Mutating a minibinder against L-idonate 5-dehydrogenase

The target is L-idonate 5-dehydrogenase from Enterobacteriaceae, possibly just one domain of it: MQVKTQSCVVAGKKTVAVTEQTIDWNNNGTLVQITRGGICGSDLHYYQEGKVGNFMIKAPMVLGHEVIGKVIHSDSSELHEGQTVAINPSKPCGHCKYCIEHNENQCTDMRFFGSAMYFPHVDGGFTRYKMRRNVAMCPLSGQS

The starting minibinder is: GKIRYYLQNGKLSIEAEEELDDEAFKEALEEALEIRKKKGKDATIYMRFDDEKNLLVFEIVVN

Predicted complex (target, then binder):
């Protein structure tokens, strides 16, 4: 199933766009409709300078790493449609010894939303829809 | 599209009148930069989608 989304990208110094992207989602993990996202200093630096530190924008990258949304669908029995969640911006690699041992919080090759540390860049959360693994979903207090 | 700004309880909100476009996003980022220059790191910019109006709304909170 393909889900179309509008994403806010930085393509270089002072160069931004809103682009359409496609999520190829087949009911694995959790699909979130993003309802709110924070714009932090690093996002502004990517826009203002085309980089943060030594991490240069080399291709369009979706900004944002502090995002909240509503669950549209999940294959987890512990996450329900309409539930408000924050999305953990950390993305463990899945193949280091800690990830293989299911101790992903100690991953030695961690990725982060909206970061140009690596190429291809890791797209962030400033998009209408985001699909992520169930463990990245952080329910917020006051859930309905 | 056009962007509207409104302040509520110390929270500045930015609202595009039409579908989100490159100009609206760029204007929101430039406004955020200007506010950070004047207010320092106490300004936080939030993005949200308003599906009823088909708008992307930028909200700026000065703490």
């Amino acid at each position: 199933m393909q889900v179309k989304t509008q994403s806010c990208v930085v393509a270089g110094k002072k160069t931004v766009a809103v682009t359409e992207q496609t999520i190829d989602w087949n009911n694995n993990g959790t699909l979130v409709q993003i309802t709110r996202g924070g714009i932090c200093g690093s996002d502004l630096h990517y826009y203002q300078e085309g980089k943060v530190g030594n991490f240069m924008i080399k291709a369009p990258m979706v900004l944002g790493h502090e995002v909240i949304g509503k669950v549209i669908h999940s294959d987890s029995s512990e996450l329900h449609e309409g539930q408000t969640v924050a999305i953990n911006p950390s993305k463990p690699c899945g193949h280091c010894k800690y990830c293989i041992e299911h101790n992903e919080n100690q991953c030695t090759d961690m990725r982060f939303f909206g970061s140009a540390m690596y190429f291809p860049h890791v797209d962030g959360g400033f998009t209408r829809y985001k699909m992520r693994r169930n463990v990245a979903m952080c329910p917020l207090s006051g859930q309905s | 599209g056009k962007i509207r700004y409104y302040l509520q309880n110390g929270k500045l909100s930015i609202e595009a009148e039409e579908e989100l476009d490159d100009e609206a996003f760029k204007e929101a980022l430039e406004e955020a930069l200007e506010i950070r220059k004047k207010k320092g790191k106490d300004a936080t910019i939030y993005m949200r989608f308003d599906d009823e109006k088909n708008l992307l709304v930028f909200e700026i909170v000065v703490n």

All structures and binding effects described here come from computation rather than measurement.

How does K11R+F49Y compare with the starting binder? It is predicted to bind about as well. Binder Arg11 no longer sits near the like-charged target Arg36. On the binder's third strand, Tyr49 keeps phenylalanine's contact with target Arg128 but leaves Thr127, and binder Asp51 loses its salt bridge to target Arg128. Gains and losses may cancel, and the starting binder remains the current lead.

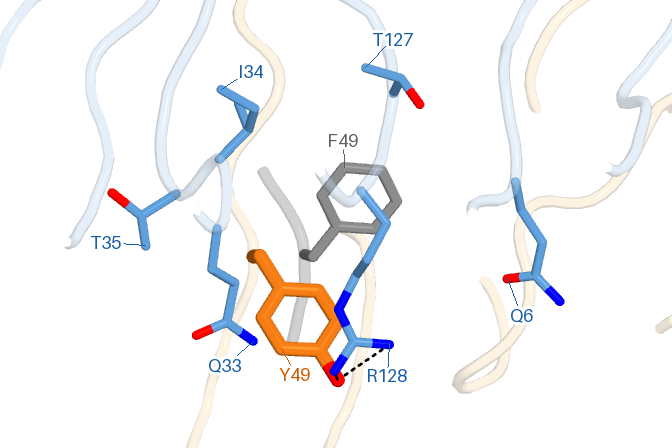
F49Y near target Thr127 and Arg128, with the old side chain in gray, the new one in orange and target residues in blue. Throughout, dashed lines are the polar contacts of just the one model drawn; the text counts only contacts that most of the models share.

If only mutants that improve binding are worth keeping, does Y46E qualify? It doesn't; predicted binding is flat. Tyr46, on the binder's third strand, lies against target Arg36 and Gly38, whereas glutamate forms a salt bridge with that arginine. An exposed charge pair competes with water, so it may only replace what the ring supplied.

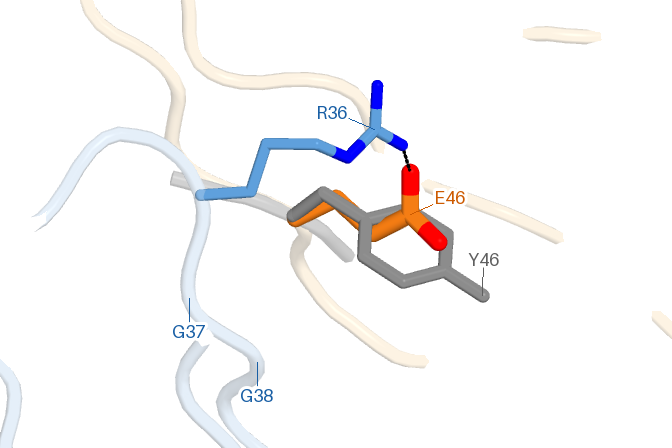
Y46E beside target Arg36, Gly37 and Gly38.

Should D22T+A43V be considered a gain-of-binding mutant? Yes, it is predicted to gain binding. In the binder's helix, Thr22 touches target Ala17 and hydrogen-bonds to the backbone of Val18, just as aspartate did. On the third strand, binder Val43 grazes target Ile39, Cys40 and Leu44, where alanine made no steady contact. Valine suits strands and nonpolar neighbors, though neither mutation is isolated here. Both carry forward into the current lead.

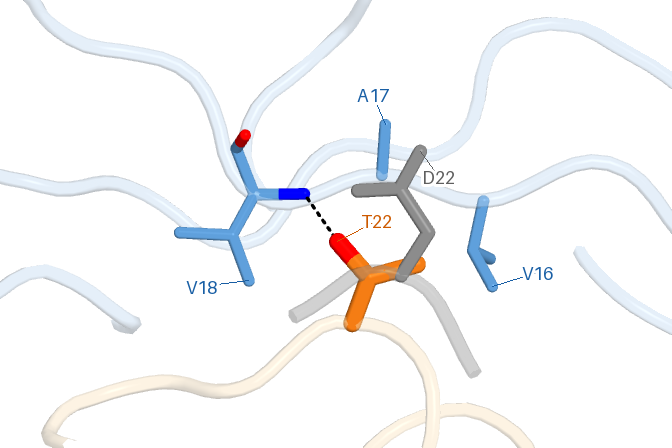
D22T with target Val16, Ala17 and Val18.

Would D21A make the binder better? Probably yes, and by a large margin. Asp21, near the start of the binder's helix, only brushes target Val18, while alanine settles against it. Binder Phe25 also gains contact with that valine, and binder Leu20 withdraws. Replacing a water-loving carboxylate with a methyl group plausibly suits this hydrophobic spot. This mutant becomes the current lead.

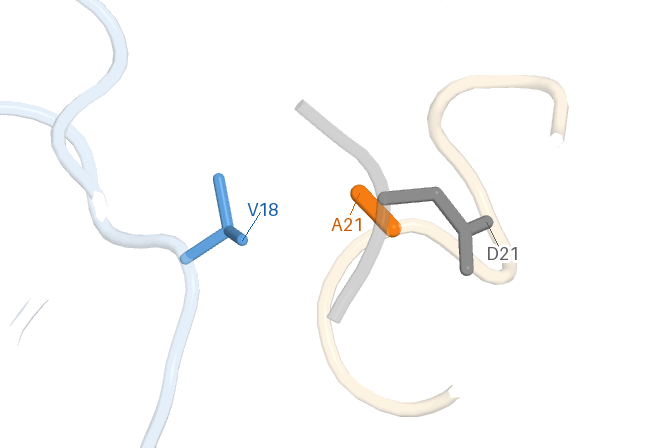
D21A next to target Val18.

Is it true that F25V+F58M would leave binding unaffected? Yes, the prediction is essentially unchanged. In the binder's helix, Val25 keeps phenylalanine's contacts with target Cys8, Val18 and Phe126 but misses Val16. On the fourth strand, binder Met58 gives up target Cys8 and only skims Phe126. The patch seems to tolerate smaller hydrophobic side chains, but the current lead stays.

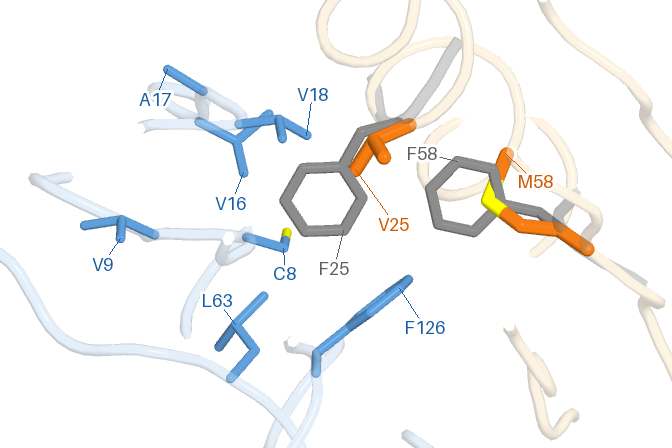
F25V+F58M among target Cys8, Val16, Val18 and Phe126.

Would F25V+L29Y be considered an affinity-maturing change? No, predicted affinity stays flat. Binder Val25 now holds target Cys8 and Val16, losing Val18 and Phe126. One helical turn along, binder Tyr29 retains leucine's contacts with target Val16 and Tyr47 and adds Leu44 and Phe126. The larger residue may make up for the smaller one. Neither is kept.

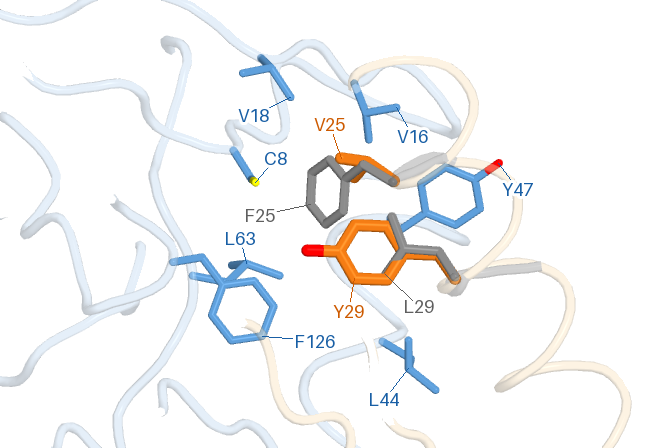
F25V+L29Y with target Cys8, Val16, Leu44, Tyr47 and Phe126.

How does F25D+L29F compare with the current lead? It is predicted to bind far less well. Binder Asp25 keeps only target Val18 from phenylalanine's hydrophobic patch, and binder Phe29 keeps Val16 but loses Tyr47. The binder shifts, breaking the salt bridge from its Glu30 to target Lys14. Placing a charge among nonpolar residues is a likely cost, although Phe29 may share the blame.

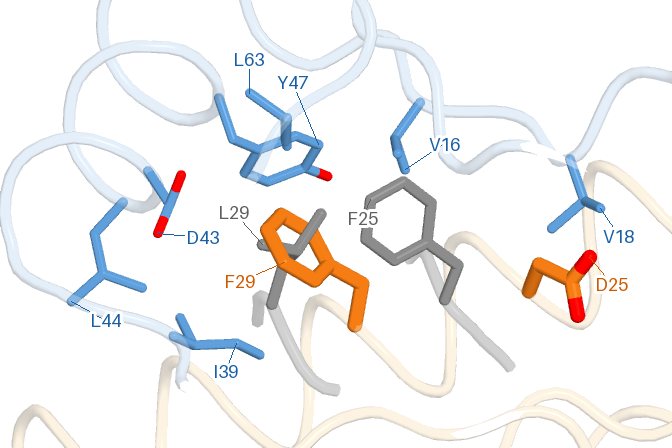
F25D+L29F near target Val16, Val18, Leu44 and Tyr47.

Does E27D earn a place by improving binding? It doesn't; computed binding is flat. Neither acid makes steady target contact from this position in the binder's helix, so shortening the side chain leaves the interface as it was.

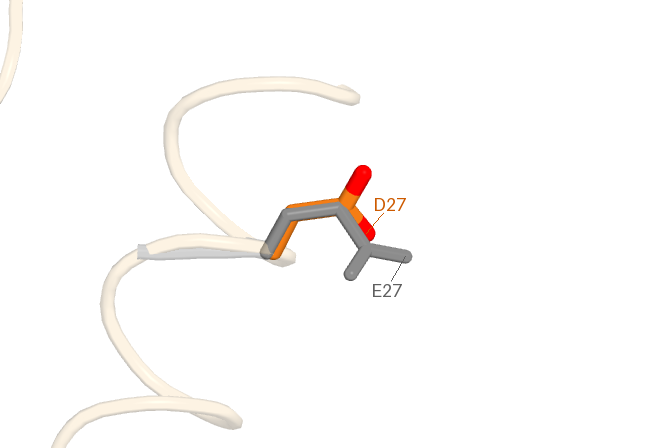
E27D, with no target residue close enough to be drawn.

Is T22D+K38E a gain-of-binding mutant? No, it is predicted to be neutral. Binder Asp22 makes the same contact with target Ala17 and the same hydrogen bond to the Val18 backbone as threonine. The charge reversal at binder position 38 lies off the interface. This hints that A43V mattered more than D22T earlier, though the background has since changed. Thr22 stays.

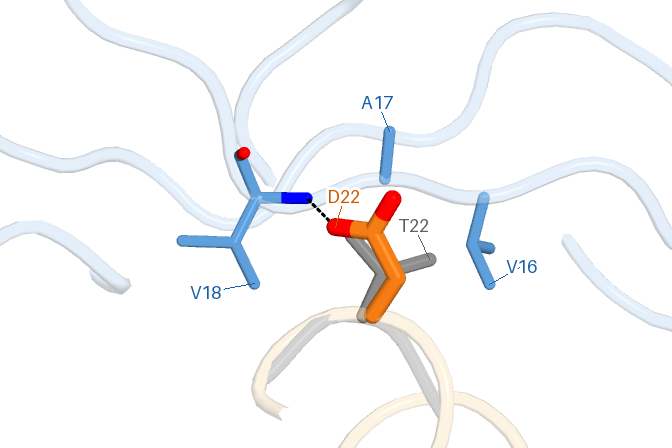
T22D with target Val16, Ala17 and Val18.

Would M47Y+L56Y improve the binder? Probably not; it looks unchanged. Binder Tyr47 preserves methionine's backbone hydrogen bond to target Gly37 and its contacts with Phe126 and Thr127, and adds Cys8. On the fourth strand, binder Tyr56 rests against target Gln6 and Val18, where leucine only grazed Cys8 and Val18. The rings apparently fit, but the added contact brings no predicted benefit.

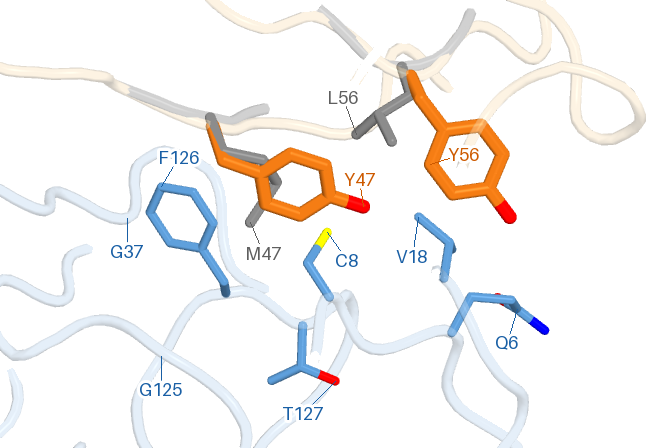
M47Y+L56Y with target Gln6, Cys8, Val18, Gly37, Phe126 and Thr127.

Would S13I+L33I leave binding where it is? No, binding is expected to rise. Position 13, on the binder's second strand, has no steady target contact before or after. In the helix, binder Ile33 keeps leucine's contacts with target Tyr47 and Gln48 and adds Leu44, while binder Phe25 reaches target Leu63. Isoleucine may fit the target's helix more snugly, or Ile13 may steady the binder's sheet. Both mutations join the current lead.

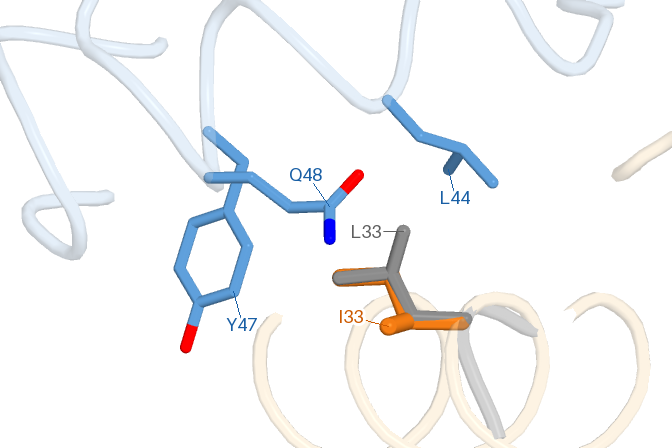
L33I against target Leu44, Tyr47 and Gln48.

Does F49S mature affinity? No, it erodes predicted affinity. Binder Phe49 spans target Gln6, Thr127 and Arg128, while serine reaches only Arg128, to which it hydrogen-bonds. Binder Phe25 also loses target Val9 and Leu63. Since tyrosine was tolerated at position 49 earlier, a broad ring seems worth more there than a small polar group.

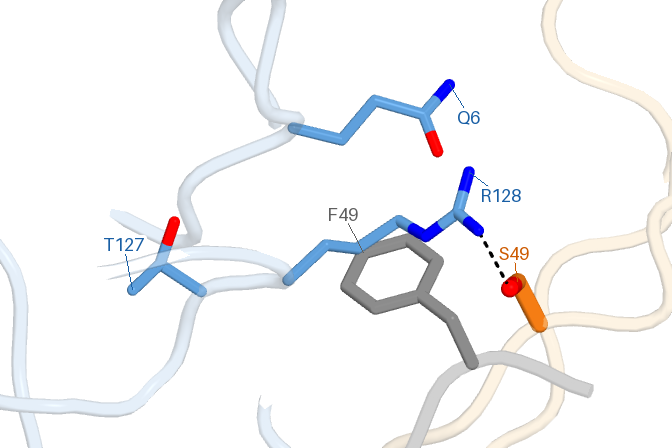
F49S with target Gln6, Thr127 and Arg128.

How does K37R+M47K fare against the current lead? Its predicted binding is weaker. Binder position 37 stays clear of the target. Binder Lys47 retains methionine's contacts, adds target Cys8 and hydrogen-bonds to the backbone of Thr127, but binder Phe25 loses target Val9 and Leu63. A charge beside target Phe126 may cost more than the hydrogen bond repays, though the lysine is not tested alone.

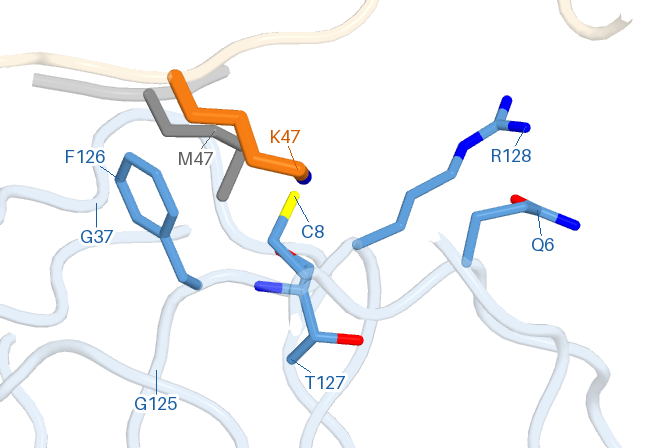
M47K with target Cys8, Gly37, Phe126 and Thr127.

If improved binding is the requirement, does L20A meet it? It doesn't; modelled binding is flat. This binder loop residue touched target Val18 in the starting design, but in the current lead it has no steady contact, and neither does alanine. Trimming it apparently removes nothing the interface uses.

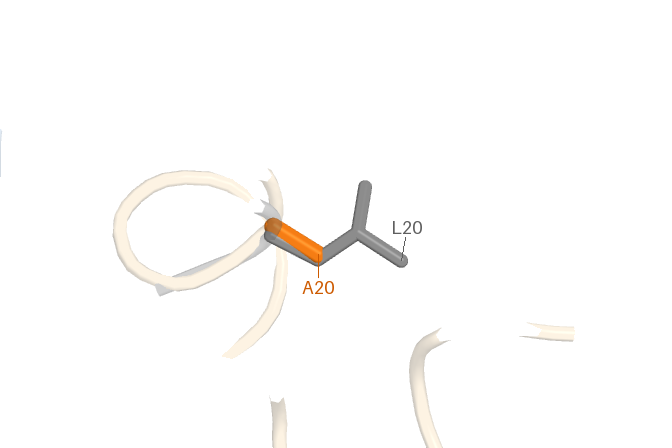
L20A, with no target residue near enough to appear.

Should L29K+M47W count as a gain of binding? No, a large loss is predicted. Binder Lys29 trades target Val16 for Leu44 while keeping Tyr47. Binder Trp47 retains methionine's contacts and spreads onto target Ile34, Ile39 and Gly125. The binder shifts, and its Ala21 and Thr22 lose their hold on target Val18. The new charge, the bulky ring or both may be pushing the helix out of place.

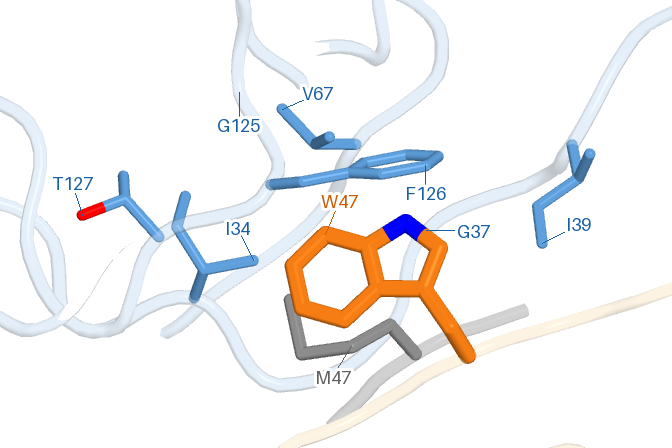
M47W among target Ile34, Gly37, Ile39, Phe126 and Thr127.

Would E18K+K26R make a better binder? Probably not; it looks much the same. Binder loop position 18 remains off the interface. In the helix, binder Arg26 lies along target Val16 and Tyr47 as lysine did and adds a hydrogen bond to the Lys14 backbone, while binder Leu29 loses target Val16. The two long, basic side chains seem interchangeable, and the current lead stays.

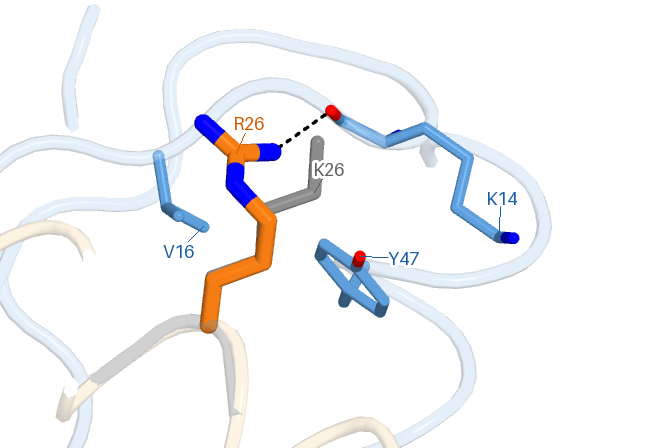
K26R with target Lys14, Val16 and Tyr47.

Is it true that K26W+F49E would have no effect on binding? No, predicted binding drops sharply. The mutations replace binder Lys26, which lies along target Val16 and Tyr47, and binder Phe49, which covers target Gln6, Thr127 and Arg128. The mutant cannot be placed reliably on the target, so its contacts offer no explanation. Losing the ring at position 49 may contribute, as F49S suggests.

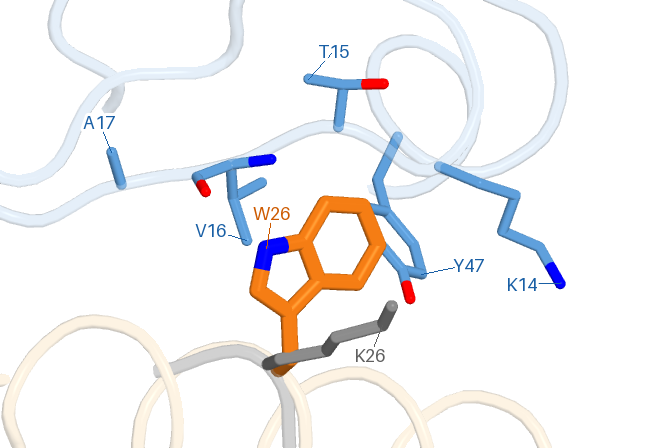
K26W laid onto the earlier design's pose, near target Lys14, Val16 and Tyr47.

Is T22W+L29F an affinity-maturing change? No, it greatly erodes predicted affinity. Binder Trp22 touches target Val16 and Ala17 but lacks threonine's hydrogen bond to the Val18 backbone. Binder Phe29 leaves target Val16 for Ile39, Leu44 and Leu63, keeping Tyr47. Binder Ala21 and Phe25 both lose target Val18, suggesting that the added bulk pries the helix away. Which ring is responsible remains unclear.

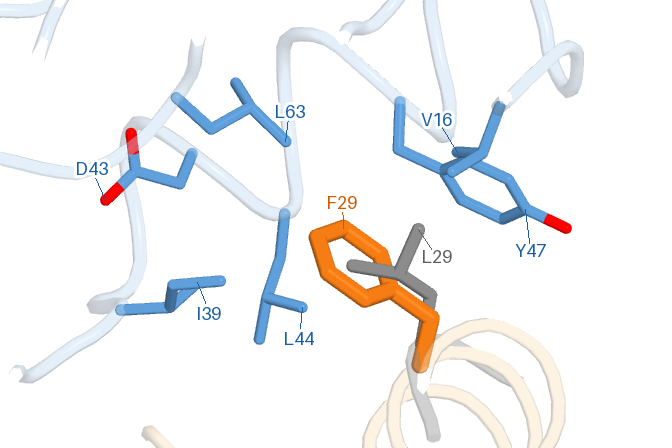
L29F with target Val16, Ile39, Leu44, Tyr47 and Leu63.

How does K26P+E30D measure up to the current lead? It is expected to underperform. Binder Pro26 keeps target Val16 but loses Tyr47. Binder Asp30 preserves glutamate's salt bridge to target Lys14 and its hydrogen bond and packing with Tyr47. Proline cannot donate the backbone hydrogen bond a helix needs, making it the likelier cause, though the shorter acid could also matter.

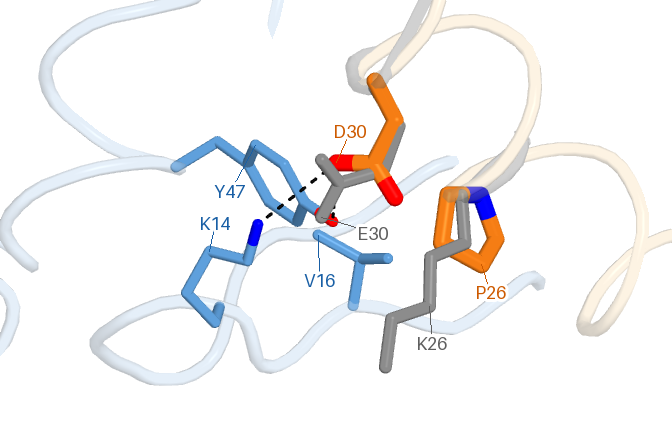
K26P+E30D with target Lys14, Val16 and Tyr47.

The best design overall carries S13I+D21A+D22T+L33I+A43V. It is predicted to bind far better than the starting binder, with a confidently modelled interface: GKIRYYLQNGKLIIEAEEELATEAFKEALEEAIEIRKKKGKDVTIYMRFDDEKNLLVFEIVVN

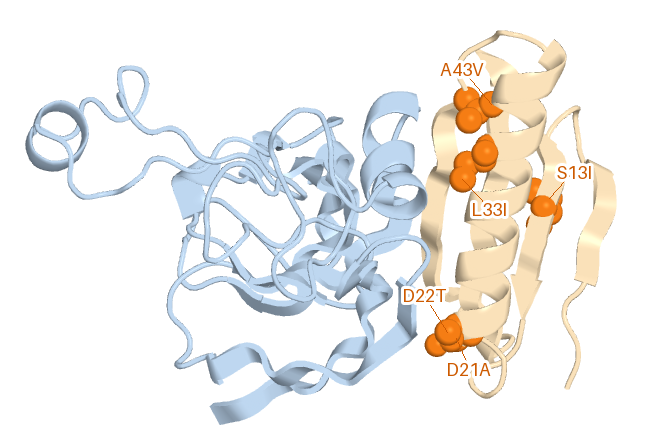
The whole final complex, with the target in pale blue, the binder in pale orange and side chains that differ from the start as orange spheres.

The predictions favor a binder whose helix presents nonpolar side chains to target Cys8, Val16, Val18, Leu44, Tyr47 and Phe126. The clearest preference is alanine over aspartate at binder position 21, against target Val18. Binder position 25 suits phenylalanine, with valine tolerated, and position 29 suits leucine, with tyrosine accepted alongside Val25. Binder Ile33 belongs to a favorable pair. Around this core, the models favor threonine or aspartate at binder position 22 to bond to the target Val18 backbone, lysine or arginine at 26, and glutamate at 30 to engage target Lys14 and Tyr47.

The binder's third strand supplies the other main contact, with Val43, Ile45 and Met47 pairing backbone to backbone with target Gly41, Ile39 and Gly37. The predictions favor methionine or tyrosine at binder position 47, against target Phe126, and an aromatic ring at 49, against target Arg128, which also pairs with binder Asp51.

They disfavor serine at binder position 49 and mutants that put charges at 25, 29 or 47, tryptophan at 22, 26 or 47, phenylalanine at 29, or proline in the helix, though all but the serine were seen only in combination. Extra contacts alone are a poor guide, since the bulky mutants that loosen the helix's grip on target Val18 are predicted to bind far less well.